User: The target is the gamma subunit of glutaconyl-CoA decarboxylase from Acidobacteriota.

Target sequence: MKRTLTIGDETHELELHRRHGQLFMVWDGEEMPLDIVRVEPTSYSIIMDGHSVGVNIDRIRCADPDLHGFRASLYDGAYEFTLQDPNKTLLAAAMARAKQGGTGLIKALMPGKVIKLFVHEGEQVEEGQPILILEAMKMQNEYVAPFAGTVKAIHAVEGVNLEIHAPMLTLEPAAAAQ

Starting minibinder: MSIEEIRRKLRRFFRRQGLSEELFDDTMDELEDMVYFYGDPESAEMLLKPGNSRLLYFFIEEVQKANQ

Predicted starting complex, target first:
Amino acid sequence: MKRTLTIGDETHELELHRRHGQLFMVWDGEEMPLDIVRVEPTSYSIIMDGHSVGVNIDRIRCADPDLHGFRASLYDGAYEFTLQDPNKTLLAAAMARAKQGGTGLIKALMPGKVIKLFVHEGEQVEEGQPILILEAMKMQNEYVAPFAGTVKAIHAVEGVNLEIHAPMLTLEPAAAAQ
Amino acid sequence: MSIEEIRRKLRRFFRRQGLSEELFDDTMDELEDMVYFYGDPESAEMLLKPGNSRLLYFFIEEVQKANQ
């Protein structure tokens, strides 16, 4: 996930990636592993080069309504910075999709082979109803409907290998009660 | 709603959907940021209210896209 960080008059871009439970940071084009643990709601322990660094982060008031201000307190001082709120963007995108009344495209979250389809086009399903089995890394993963609706399209084919993010089916949500 | 209750509800949803532990960790990180860094526990609670499963699913997909 990319973030823009501003400290004083300097602006930096950073990315955070998680691979097999290990967090990595890309800073100025260089990738480095991070070992970071939240020890209290606003306190973190970061391990770098075998040393533990404690950080306390407080929210501070920011005049720009599109930014969030923070103060990081370390053993050697305090540093104020601002972040653009990425959760505002992610939540807004999710809300826009939900408001459009559009179909929910269910995608494969890992590569694998479709072993079984439990549903067919036009079938009404309830939240939690099994829809298919995907076999990945010698494990069978049962996928279920994330919400109630009608199966509008099935893109998965039994016996066919899917790549990560490949479409599996399209679910038309049930009308919301008002 | 406590952060522990948020975690329990999210894990229940992930188990039902067969979603990966890596995506759970990423999603939970975003919810914890909502509660602790952005001071917006109401948005995190809204995502987990009964009847908001569709919104929660779309939010999870947006988290996944952002981490690609």

All structures and binding outcomes here are computer predictions, not measurements.

What do the binder edits E22D and K65E do?

Advisor: Predicted binding is improved, and both edits are carried forward. In helix 2, E22 only grazes target R18, whereas the shorter D22 rests against R18 and R19 and hydrogen bonds to the backbone of H20 and G21. In helix 4, K65E removes a positive charge close to target R97. Either the new bonds or the relief of repulsion could account for the gain.

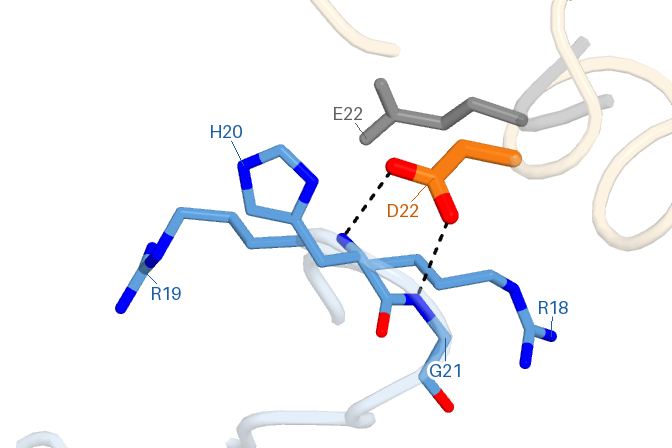
E22D beside target R18, R19, H20 and G21, with the old side chain gray, the new one orange and target residues blue. In every panel, a dashed line is a polar contact in that particular model; the discussion ignores those that don't recur across predictions.

User: What about F59L with E65P?

Advisor: The predicted effect is strongly negative, and the model finds no reliable bound arrangement. Binder F59 normally lies against target L90 and L91, which a smaller leucine may cover less well. Proline at 65 could also distort helix 4, since it lacks a backbone hydrogen bond donor.

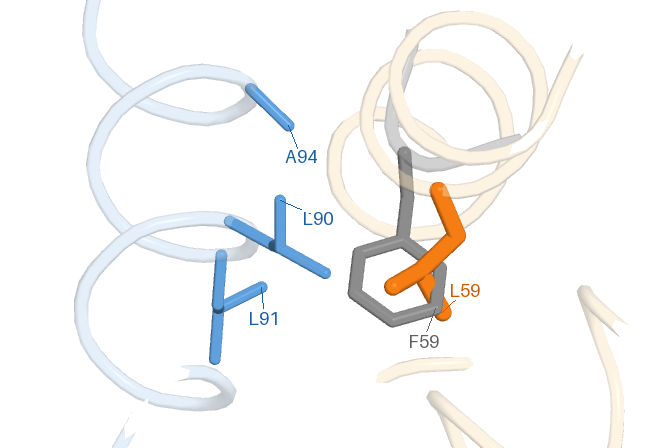
F59L laid onto the earlier design's pose, near target L90, L91 and A94.

User: How do E30Y, E61L and E62D fare together?

Advisor: They are computed to be highly unfavorable, leaving the binder's placement uncertain. In the best design so far, E30 forms a salt bridge with target R3 and hydrogen bonds to N87, while E61 and E62 both pair with target R97. Tyrosine and leucine give up the charge, and aspartate shortens the reach. The cost cannot be assigned to any one edit.

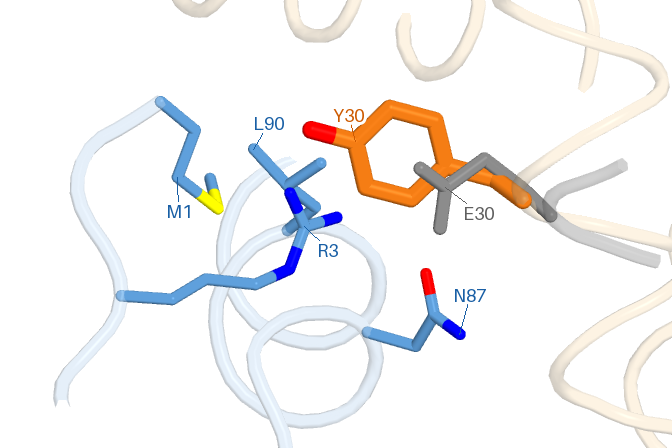
E30Y with target M1, R3, N87 and L90.

User: And Y38H, G39S and R54Y?

Advisor: The predicted effect is positive, so all three join the best design so far. Like the arginine it replaces, Y54 touches target A98, F147 and P173; it gives up a hydrogen bond to the A98 backbone but reaches A175. An aromatic ring plausibly suits this nonpolar patch. Nearby, binder Y57 gains contact with target G104 and a hydrogen bond to the L105 backbone, and binder F58 reaches P173.

In the binder's loop, H38 hydrogen bonds to target R59 but loses the tyrosine's contacts with H68, D85 and N87, while S39 makes no lasting contact. The gain belongs to the set as a whole.

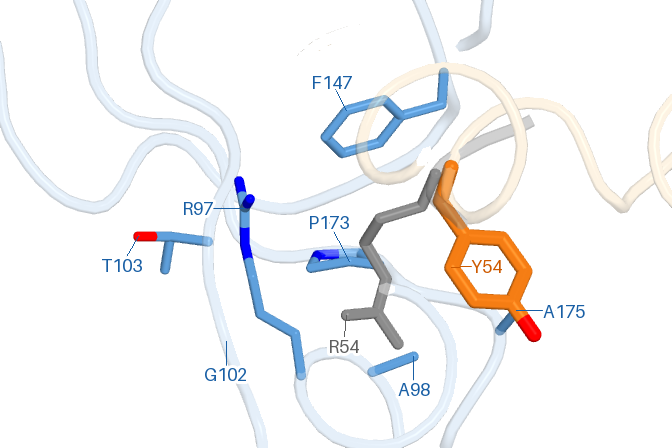
R54Y among target residues including A98, F147, P173 and A175.

User: What happens with F37Q and L47M?

Advisor: Predicted binding is sharply reduced, with no dependable complex. Binder F37, in helix 2, sits against target T42, Y44 and I57, and L47, in helix 3, meets target L91. Polar glutamine is probably a poor substitute for the ring, though the more flexible methionine may share the blame.

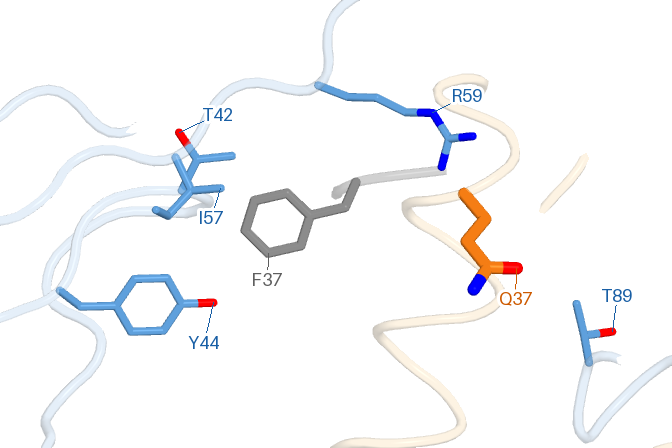
F37Q laid onto the earlier design's pose, near target T42, Y44, I57 and R59.

User: What do Q17N, D25E and F58N do?

Advisor: This combination is computed to be unfavorable. N17 still touches target P146, and E25 still touches target R18. The larger change is at binder position 58: phenylalanine spans target A94, R97, A98, G102 to G104 and P173, while asparagine keeps only A94 and R97. That shrunken footprint is the likeliest cause.

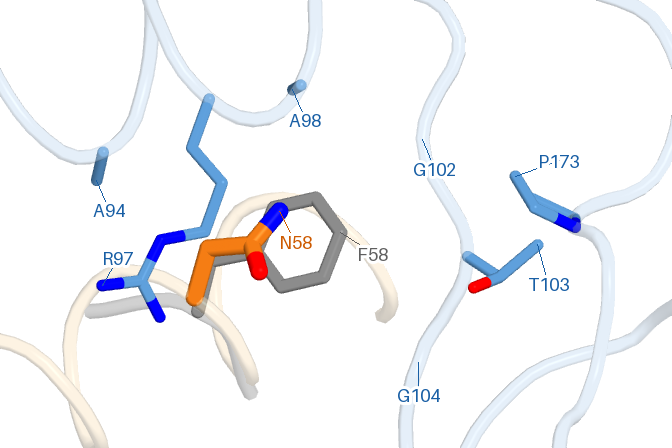
F58N with target A94, R97, A98, G102 to G104 and P173.

User: How about F58Q, E62V and A66I?

Advisor: Predicted binding is reduced. Q58 stays with target A94, R97 and A98 but misses the loop beyond them. V62 preserves contact with target L90, A93 and A94, yet cannot form a salt bridge with R97. I66 reaches target L90 but loses a backbone hydrogen bond to M1. Binder E65 now pairs with R97, apparently without making up for these losses.

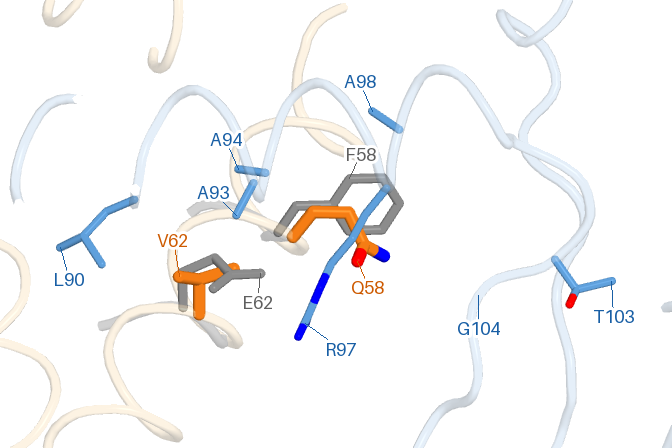
F58Q and E62V near target L90, A93, A94, R97 and A98.

User: What follows from E30A and Y57F?

Advisor: Predicted binding is essentially unchanged, and the best design so far stays. F57 keeps the ring's contacts with target G104, P146 and F147 but has no hydroxyl to bond to the L105 backbone. A30 loses contact with target L90, while binder D33 gains a hydrogen bond to N87. The ring at 57 seems to matter more than its hydroxyl.

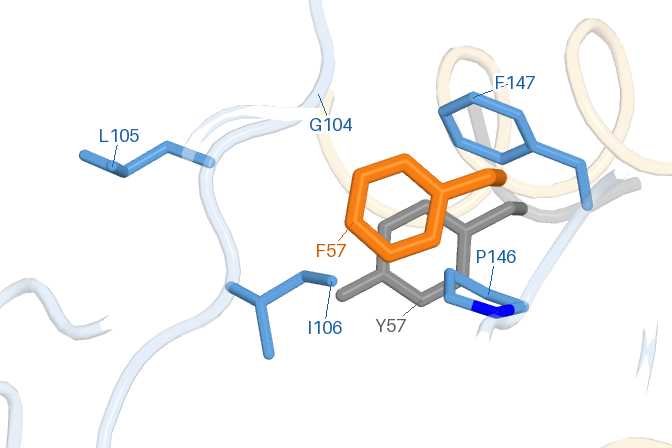
Y57F with target G104, L105, I106, P146 and F147.

User: And D25Y with E61Q?

Advisor: The predicted effect is about neutral, and neither edit is kept. Y25 leans on target R18 as aspartate does. Q61 trades the salt bridge with target R97 for a hydrogen bond and retains the bond to the L105 backbone. Glutamine has the same reach as glutamate, which may be enough here.

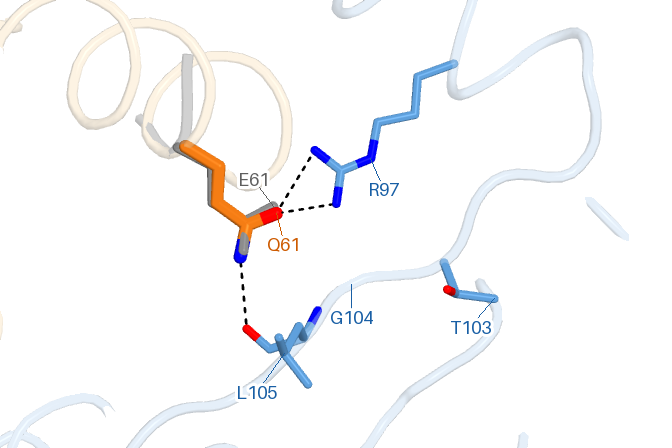
E61Q beside target R97, T103, G104 and L105.

User: What do L19I, F58Q and E62A give?

Advisor: Their predicted effect is strongly negative. I19, in a binder loop, makes firmer contact with target L109, but Q58 reaches only A94 and R97, and A62 merely brushes L90 and R97. The salt bridges from binder positions 61 and 62 to R97 both disappear. Alanine covers less of the target helix than valine did alongside Q58, which may explain the steeper fall.

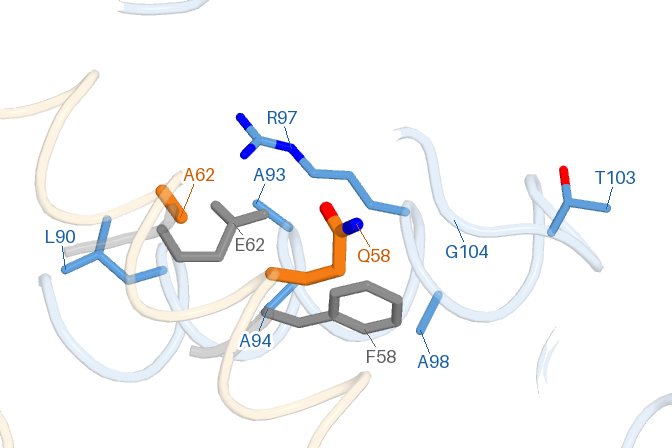
F58Q and E62A near target L90, A93, A94, R97 and A98.

User: What if D26E is paired with E61Q?

Advisor: The pair is computed to be unfavorable. Binder D26 forms a salt bridge with target R18, but the longer E26 finds no steady partner, and binder D22 also slips off R18. Q61 makes the same hydrogen bonds as before. Because E61Q was tolerated alongside D25Y, D26E is the more likely culprit, suggesting that length matters as well as charge.

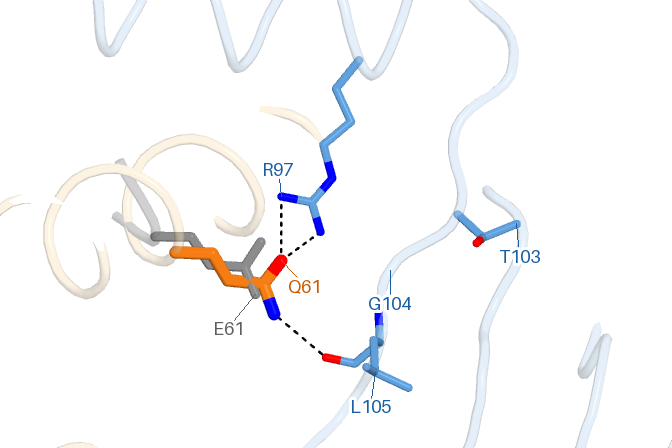
E61Q with target R97 and the stretch from T103 to L105.

User: How do R7Y, Y36F and E62I turn out?

Advisor: Predicted binding is greatly reduced, and no trustworthy pose emerges. Binder R7 has no stable target contact to lose, while Y36 rests on target R38 and P41, and phenylalanine would keep its ring. I62 cannot pair with target R97, but neither could V62, whose step cost less. The contacts do not explain the size of this drop.

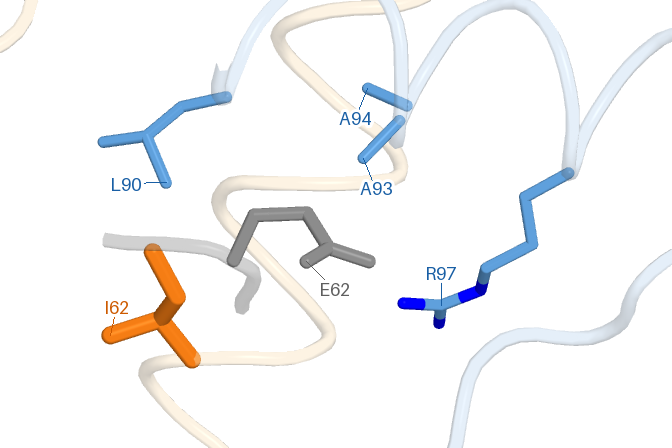
E62I laid onto the earlier design's pose, near target L90, A93, A94 and R97.

User: What about R16Q and F58L?

Advisor: The predicted effect is negative. In helix 1, Q16 loses the arginine's salt bridge to target E127. L58 retains target A94, R97 and A98 but falls short of G102 to G104 and P173. Being nonpolar may not be enough at 58, although the lost salt bridge could also be responsible.

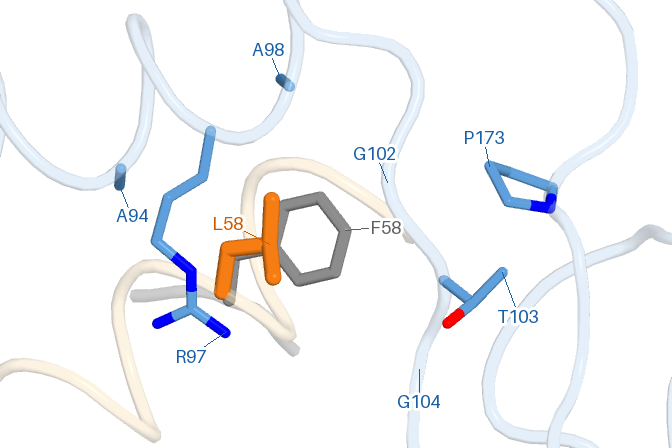
F58L with target A94, R97, A98, G102 to G104 and P173.

User: And E61D with A66G?

Advisor: These are computed to be very unfavorable. D61 still forms a salt bridge with target R97 but loses the hydrogen bond to the L105 backbone, which glutamate and glutamine both make. G66 loses its backbone bond to target M1 and hardly touches it. A shorter reach at 61, a helix end loosened by glycine, or both may be the cause.

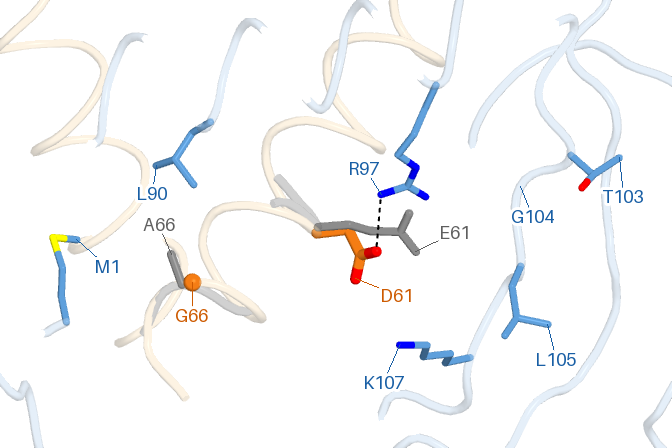
E61D and A66G near target M1, R97, L105 and K107.

User: What do F58M and E62R do?

Advisor: Predicted binding is heavily reduced, and the model cannot place the binder with confidence. Methionine removes the broad ring at 58, and arginine puts a positive charge where E62 pairs with target R97. Repulsion on top of poorer shape fit is a reasonable inference.

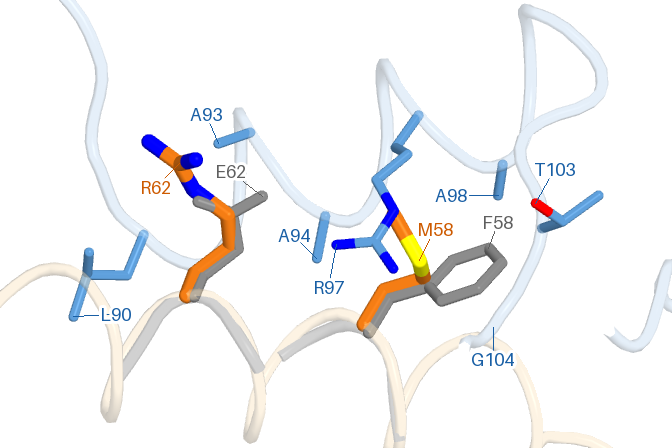
F58M and E62R laid onto the earlier design's pose, near target L90, A94, R97 and A98.

User: How do S43A and V63I fare?

Advisor: They are computed to be favorable, and both are kept. A43 in helix 3 only skims target L91, and I63 in helix 4 only skims L90, just as their predecessors do, so their own contacts do not explain the gain. Elsewhere, binder Q17 gains a hydrogen bond to the target V144 backbone, E30 regains its salt bridge with target R3, and H38 meets target H68. Alanine favors helices more than serine does, so the effect may be indirect.

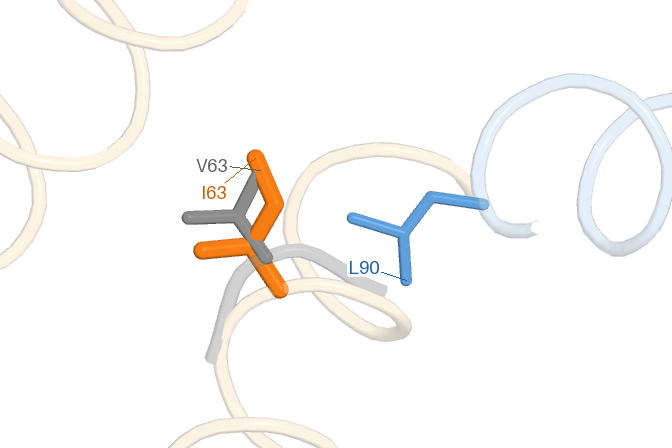
V63I next to target L90.

User: Which design is best overall, and what does this target want from a binder?

Advisor: The best design carries E22D, Y38H, G39S, S43A, R54Y, V63I and K65E. Its predicted binding is greatly improved over the start, and its modelled interface is confident.

Final sequence: MSIEEIRRKLRRFFRRQGLSEDLFDDTMDELEDMVYFHSDPEAAEMLLKPGNSYLLYFFIEEIQEANQ

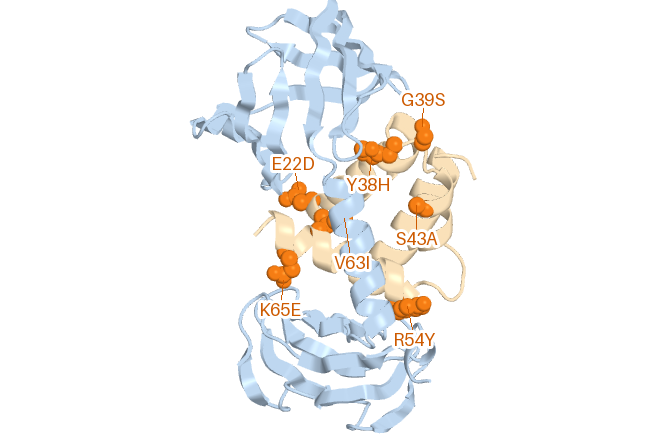
The whole final complex, with the target pale blue, the binder pale orange and side chains that differ from the start as orange spheres.

Since edits always come in groups, lessons about single positions are inferences. The predictions favor an aromatic face on binder helix 4: Y54 against target F147 and P173, tyrosine or phenylalanine at 57 against P146, F58 spanning A94 to G104, and F59 on L90 and L91. Binder F37 adds a ring against target T42 and I57.

Around these rings, the predictions favor complementary polar groups. Binder E62 pairs with target R97, and glutamate or glutamine at 61 links R97 to the L105 backbone. Short acidic side chains at 22 and 26 suit the region around target R18, and binder R16 meets target E127. Binder positions 25 and 30 appear more tolerant.

The predictions argue against smaller or polar replacements for the phenylalanines, replacing E62, shortening 61, placing positive charge beside target R97, and putting proline or glycine near the end of helix 4.